User: The target is a CARDB domain-containing protein from Actinomycetes, possibly just one domain of it.

Target sequence: MALGLLAGPATNTAAAQSGPDLYAGIIDGPLWAPAGTPVHFETCVENQGDQGTGVFNIAWYVGGVRQGYGSHEGVPAKTRVCNGNSQFYWTAPNDPGGSRHIKWVVDEDNHVQESNEDNNSTSYSIEIY

Starting minibinder: MLSERVLREVRRLARGAESEEEAVRIFREVARRHGINPNDYIAISKGGEVRVLPRELARALQRRNWKALRDIEPIWRRR

Modelled complex:
Amino acid sequence: MALGLLAGPATNTAAAQSGPDLYAGIIDGPLWAPAGTPVHFETCVENQGDQGTGVFNIAWYVGGVRQGYGSHEGVPAKTRVCNGNSQFYWTAPNDPGGSRHIKWVVDEDNHVQESNEDNNSTSYSIEIY
Amino acid sequence: MLSERVLREVRRLARGAESEEEAVRIFREVARRHGINPNDYIAISKGGEVRVLPRELARALQRRNWKALRDIEPIWRRR
């Protein structure tokens, strides 16, 4: 019986692999800070995809202005990494009052070809008093 | 928790917002008009969506249960 020849190759499904999928974690930082004081933010990155990454860049923004830029070690598939590469130190402005928008971005330079970009940043607002 | 009336007003007014920051400003203004201290809440932006949470819930989510954030209906979405 020659009808079994169709059992062959799943070769083209490799093009359907999701690859890396970086997810920027929620920022762990204070909800308020006194004006003029140092503030520390930390978070994690999670690779929700089925392939690991190499090194990628991270950026931190305050009020839409980049104030931190660095690199993060590659993240294995299905792994969450929380370390010094996802931390940011910032001095709150001396001008009390109002909120400041704190944002971080993983893979800002799009070095990792995978994600739909929607998962690669997160932000929150801190109150300065 | 914010009332559904307040949330509905925020979503309606934020529909025209062009940024996450503008949506947050709209939330804070609406809250004040309703006698709500906006500083009892935090706005989190993720995936082009803004959600507002009580400060205590936001703290609980920050390190452990990121997926629960998706259960909170946003006040604004990027167009």
């Amino acid at each position: 019986m020659a009808l079994g020849l169709l059992a062959g190759p799943a070769t083209n499904t490799a093009a359907a692999q999701s690859g890396p999928d970086l997810y920027a974690g929620i920022i762990d930082g204070p909800l308020w800070a006194p004006a003029g004081t140092p503030v520390h933010f930390e978070t994690c990155v999670e690779n929700q995809g089925d392939q690991g990454t190499g090194v990628f860049n991270i950026a931190w923004y305050v009020g839409g202005v980049r104030q931190g830029y660095g690199s993060h070690e590659g993240v294995p598939a299905k792994t969450r990494v929380c370390n010094g590469n996802s931390q940011f130190y910032w001095t709150a402005p001396n001008d009390p009052g109002g909120s400041r928008h704190i944002k971080w971005v993983v893979d800002e330079d799009n070095h990792v070809q995978e994600s739909n970009e929607d998962n690669n940043s997160t932000s929150y607002s801190i109150e300065i008093y | 928790m914010l009332s559904e009336r307040v949330l509905r007003e925020v979503r309606r007014l934020a529909r025209g917002a062009e940024s996450e920051e503008e949506a947050v400003r709209i939330f804070r203004e609406v809250a004040r008009r309703h006698g709500i201290n906006p500083n009892d809440y935090i706005a989190i932006s993720k995936g082009g969506e803004v959600r507002v949470l009580p400060r205590e819930l936001a703290r609980a989510l920050q390190r452990r249960n990121w997926k629960a954030l998706r259960d909170i209906e946003p006040i604004w979405r990027r167009r």

Where is the site?

Reply: It spans the target's strands and loops around Tyr23 to Trp32 and Ser121 to Glu127. The binder pairs a strand with target Ser123 and rests helices nearby. All structures and outcomes here are computed, not measured.

User: Does p.Glu20His with p.Lys46Tyr in the binder sacrifice binding strength?

Reply: Yes, predicted strength falls. Glu20 only grazes the target, whereas Lys46 hydrogen-bonds to the backbone of target Ala24, Asn119 and Ser121. Tyrosine probably cannot replace those bonds, but the variant has no reliable pose to confirm this.

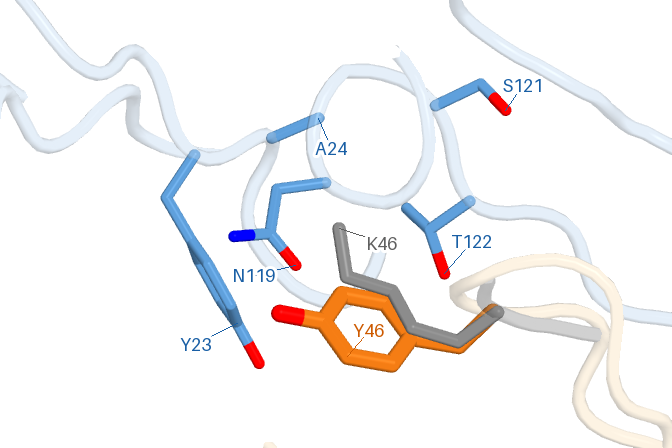
The change p.Lys46Tyr is overlaid on the earlier pose, old side chain gray and new orange, with target Tyr23, Ala24, Asn119, Ser121 and Thr122 blue. In every panel, a dashed line is a polar contact in that particular model; only those that persist from model to model count as bonds in the text.

User: Say we introduce p.Arg64Glu and p.Leu69Ile. Gain, loss, or no real change?

Reply: A large predicted gain, making this the working design. Before and after, position 64 only brushes target Arg80, and position 69 target Ile26. The pose shifts, however, and binder Phe27 and Arg28 replace Ile42 and Arg55 against target Leu31. That reseating may help, though neither change can be credited alone.

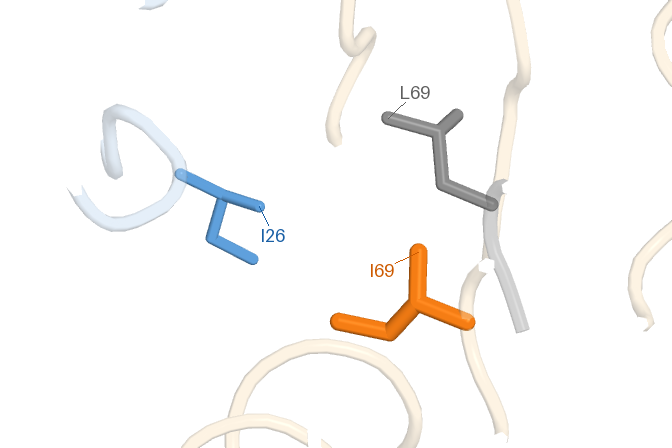
The change p.Leu69Ile is shown with target Ile26.

User: After p.Arg28Ala and p.Ala58Val, does binding go down?

Reply: Yes, predicted binding goes down. Alanine gives up Arg28's salt bridge to target Glu127 and hydrogen bonds to Ser99 and Ser125. Val58 gains packing against target Ile26, apparently too little to compensate.

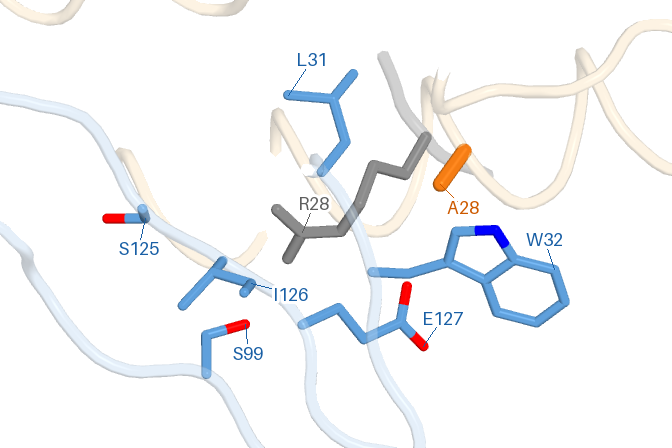
The change p.Arg28Ala is shown with target Leu31, Ser99, Ser125 and Glu127.

User: Would p.Asn65Gly make a stronger or weaker candidate?

Reply: Much weaker, the prediction suggests. Asn65 has no lasting target contact and the variant cannot be placed reliably, so contacts offer no explanation. Glycine may loosen the loop leading into the binder's fourth helix.

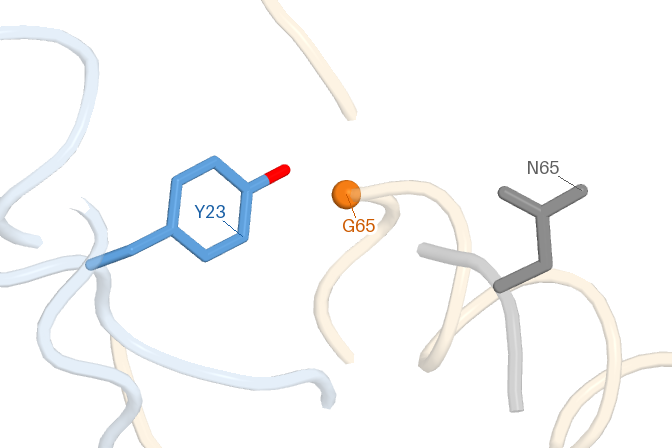
The change p.Asn65Gly is overlaid on the earlier pose with target Tyr23.

User: Do p.Ile44Leu and p.Arg59Tyr leave binding unchanged?

Reply: Yes, predicted binding is about the same, so the working design stays. In a different pose, strand position 44 moves from target Ile26 to Thr122. Tyr59 packs against target Ile26 and replaces arginine's salt bridge to Asp28 with a hydrogen bond. These trades may cancel.

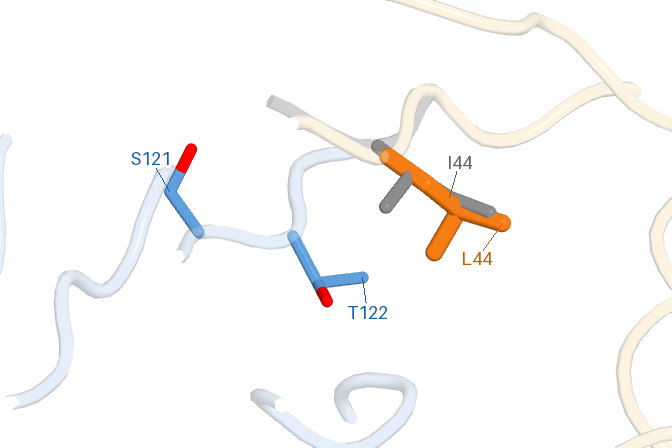
The change p.Ile44Leu is shown with target Ser121 and Thr122, the old binder overlaid on the new pose.

User: Do p.Tyr41Met and p.Lys67Arg sacrifice strength?

Reply: No, predicted strength improves, and both join the working design. Position 41 still only skims target Leu31, and position 67 still lacks a steady partner. Binder Ile69 now packs against target Ile26 while other packing is lost, so the cause is unclear.

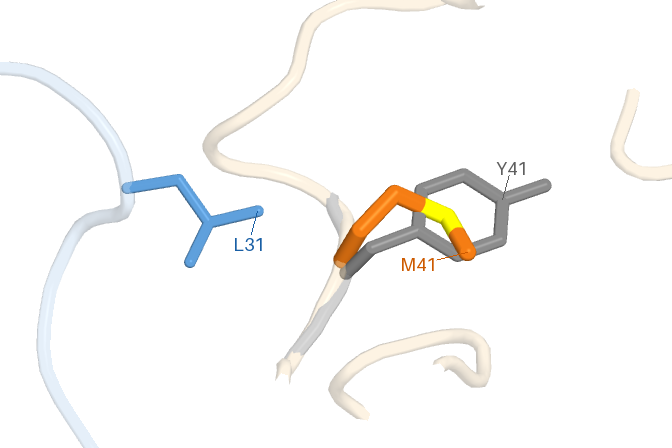
The change p.Tyr41Met is shown with target Leu31.

User: Suppose we make p.Gln62Lys. Gain, loss, or neither?

Reply: A large predicted loss. From the third helix, Gln62 hydrogen-bonds to the backbone of target Ile26. Lysine keeps the packing on target Ile26 and Cys44 but loses that bond, and binder Ser45 loses one to target Ser123. A neutral amide seems to suit this spot better than a charge.

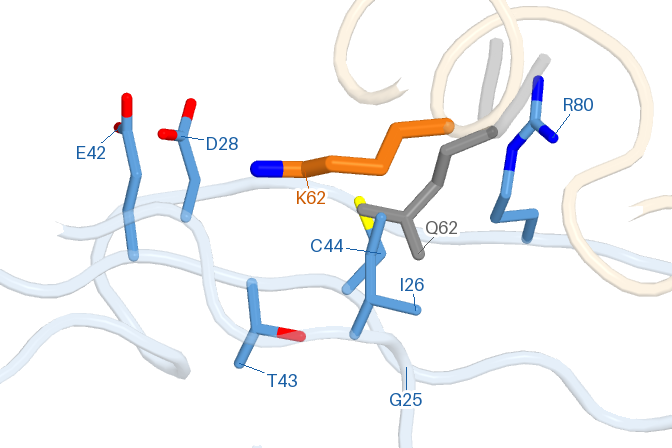
The change p.Gln62Lys is shown with target Ile26, Thr43, Cys44 and Arg80.

User: With p.Arg28Lys and p.Gln62Arg, does binding drop?

Reply: Yes, predicted binding drops sharply. No dependable pose emerges. Lysine may not reproduce Arg28's bonds to target Ser99, Ser125 and Glu127, and position 62 again turns positive, but this round cannot separate the effects.

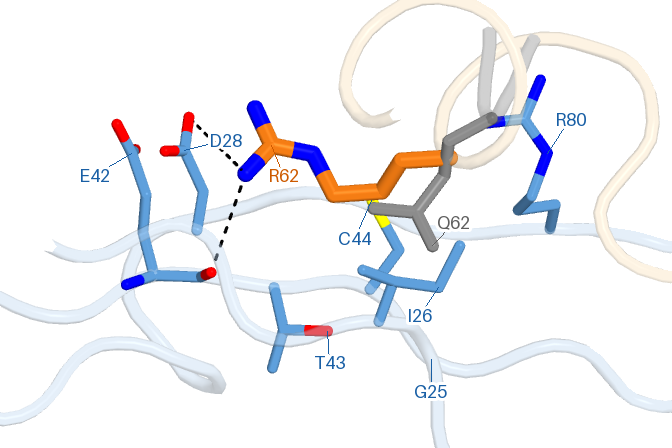
The change p.Gln62Arg is shown with target Ile26, Asp28, Cys44 and Arg80.

User: Is p.Ser45Leu a stronger or weaker candidate?

Reply: Far weaker, as modelled. Ser45 pairs backbone to backbone with target Ser123. Leucine pairs with target Ser121 instead, the pose shifts, and binder Arg28 loses target Leu31 and Ser99. The original strand pairing probably needs a small side chain.

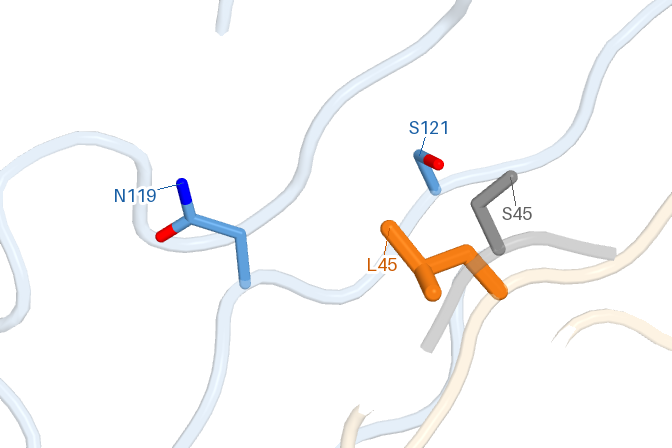
The change p.Ser45Leu is shown with target Asn119 and Ser121, the old binder overlaid on the new pose.

User: Does p.Arg28Leu leave binding unchanged?

Reply: No, predicted binding goes down. Leucine preserves the packing against target Leu31 and Glu127, but not arginine's salt bridge or hydrogen bonds. Hydrophobic contact alone seems insufficient here.

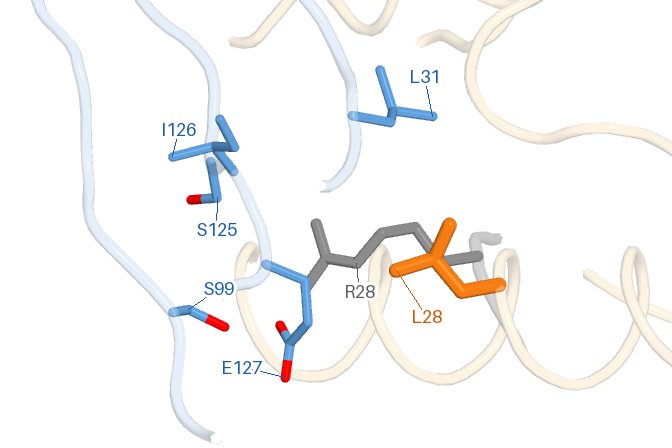
The change p.Arg28Leu is shown with target Leu31, Ser99, Ser125 and Glu127.

User: Does p.Ile69Tyr cost binding strength?

Reply: Yes, the predicted cost is large. Ile69, in the fourth helix, rests against target Ile26. Tyrosine instead packs against and hydrogen-bonds to target Tyr23. Despite that new bond, a compact aliphatic residue appears to fit better.

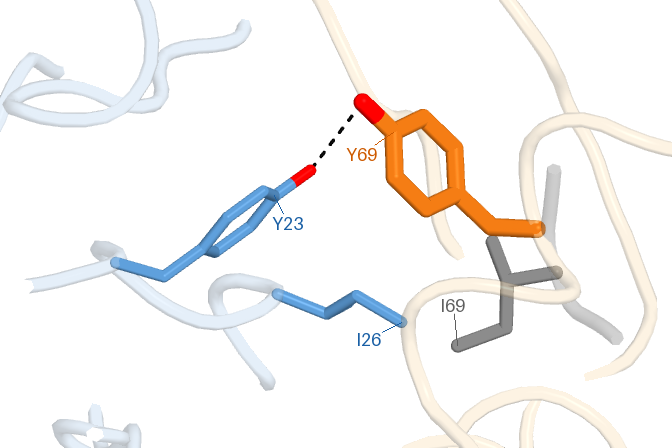
The change p.Ile69Tyr is shown with target Tyr23 and Ile26.

User: Say we introduce p.Glu21Tyr and p.Ile69Leu. Gain, loss, or no real change?

Reply: A predicted loss. Glu21 lies against target Ser99 and Ser125, while tyrosine keeps only Ser99. Leu69 still meets target Ile26. Either the lost contact or leucine's different branching could matter.

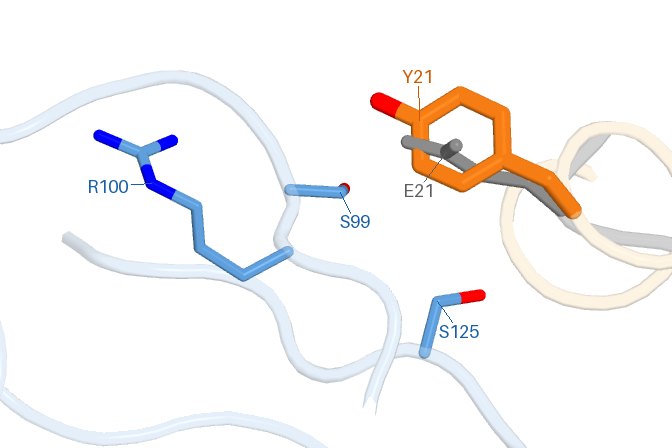
The change p.Glu21Tyr is shown with target Ser99, Arg100 and Ser125.

User: After p.Asn37Ile and p.Ala43Tyr, does binding fall?

Reply: Yes, predicted binding falls steeply. Asn37 lightly touches target Trp32, and Ala43 sits near target Leu31, Ser123 and Tyr124. Tyrosine might crowd the paired strands, but the variant's pose is too uncertain to tell.

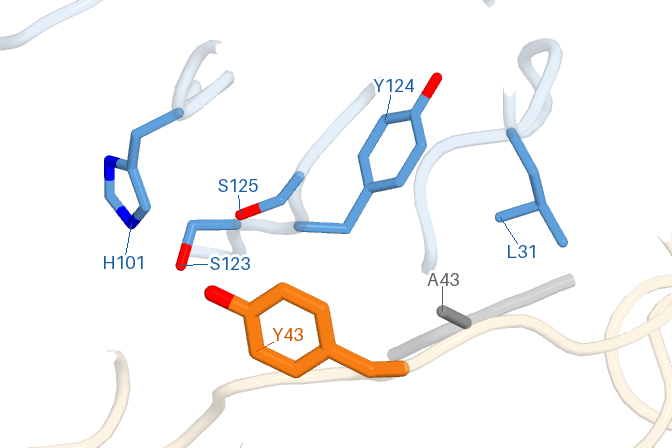
The change p.Ala43Tyr is shown with target Leu31, Ser123 and Tyr124.

User: Would p.Glu21Val with p.Arg32Ala be stronger or weaker?

Reply: Weaker, by prediction. In the second helix, Val21 keeps target Ser125 but loses Ser99. Ala32 forfeits arginine's packing on target Trp32 and salt bridge to Glu127. Both losses may contribute.

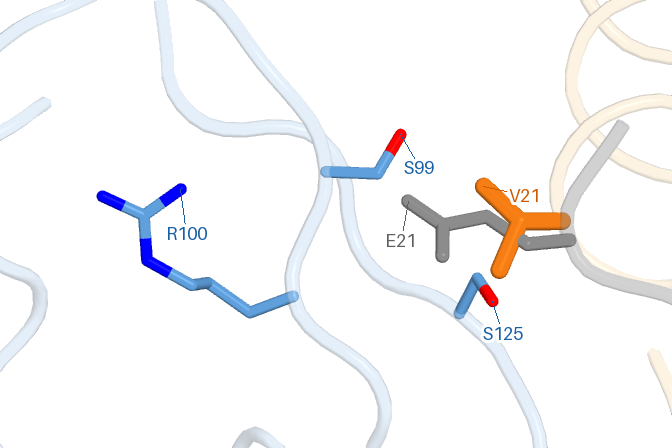
The change p.Glu21Val is shown with target Ser99, Arg100 and Ser125.

User: Does p.Trp66Leu leave binding unchanged?

Reply: No, predicted binding goes up, and Leu66 enters the working design. It keeps tryptophan's contacts with target Tyr23, Glu46 and Arg80 and adds Gly25 and Ile26, while binder Arg67 reaches target Gln48. The smaller hydrophobic side chain probably lets the fourth helix settle more snugly.

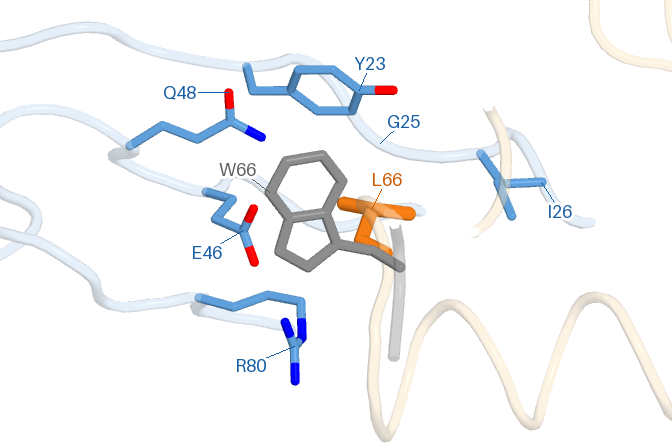
The change p.Trp66Leu is shown with target Tyr23, Gly25, Ile26, Glu46, Gln48 and Arg80.

User: Do p.Val24Ser and p.Pro38Trp sacrifice strength?

Reply: Yes, a great deal of predicted strength. Position 24 grazes target Ser125 either way. Pro38 nestles against target Leu31 and Trp32, whereas tryptophan finds no stable contact, and binder Phe27 also leaves target Leu31. Proline may shape this loop, though its effect is not isolated.

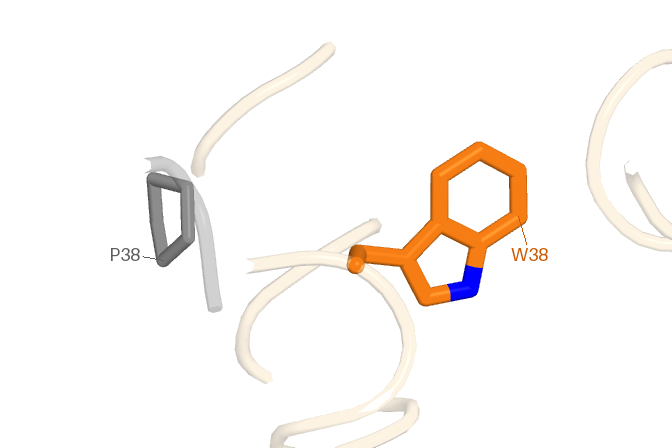
The change p.Pro38Trp is shown with the old binder overlaid on the new pose and no target residue close enough to draw.

User: Suppose we make p.Glu21Gly and p.Ala43Lys. Gain, loss, or neither?

Reply: A large predicted loss. Without a trustworthy pose, the new contacts are unknown. Glycine removes the side chain that meets target Ser99 and Ser125 and may weaken the helix, while lysine may be too bulky near target Tyr124.

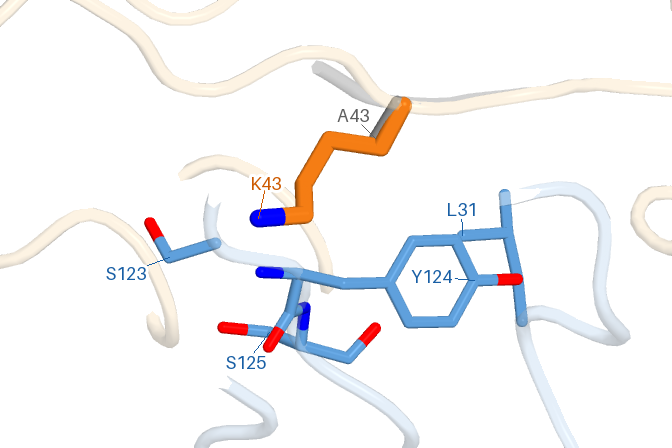
The change p.Ala43Lys is shown with target Leu31, Ser123, Tyr124 and Ser125.

User: After p.Met41Tyr, does binding go down?

Reply: No, predicted binding stays about level, and the working design keeps Met41. Both residues only brush target Leu31. This reversal hints that Arg67 mattered more in the earlier paired gain, although the binder has since acquired Leu66.

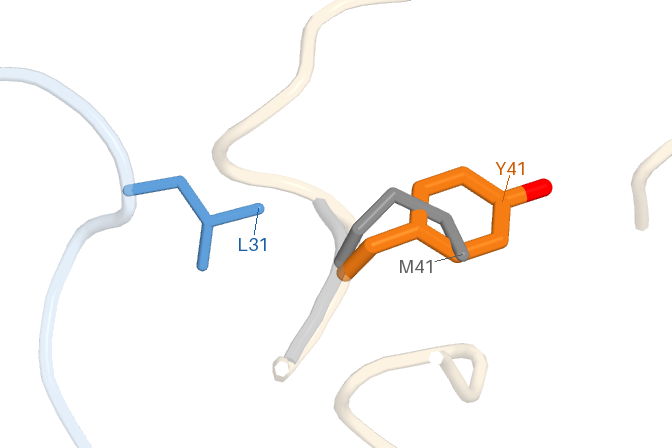
The change p.Met41Tyr is shown with target Leu31.

User: Which design is best overall?

Reply: The one carrying p.Tyr41Met, p.Arg64Glu, p.Trp66Leu, p.Lys67Arg and p.Leu69Ile. It is predicted to bind far better than the start, with a confidently modelled interface.

Final sequence: MLSERVLREVRRLARGAESEEEAVRIFREVARRHGINPNDMIAISKGGEVRVLPRELARALQRENLRAIRDIEPIWRRR

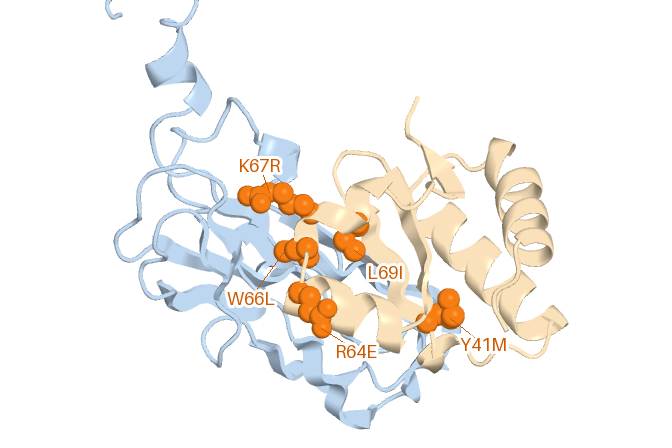
The final complex shows the target in pale blue and the binder in pale orange, with side chains that differ from the start as orange spheres.

User: What does this target want from a binder?

Reply: The predictions favor aliphatic side chains, Leu66 and Ile69, against target Ile26, with the neutral amide of binder Gln62 bonding to its backbone. On the binder's strand, they favor a small Ser45 pairing with target Ser123, and probably Lys46 donating hydrogen bonds to the target's backbone.

Around target Glu127, they favor binder Arg28, which combines charge, hydrogen bonding and packing. Binder Arg32 and Pro38 against target Trp32, and binder Glu21 against target Ser99 and Ser125, also look worth keeping, though that evidence comes from paired changes.

In the binder, the predictions argue against large aromatics at 66 and 69, positive charge at 62, glycine at 65, nonpolar replacements at 28, and bulk at 45 and probably 43.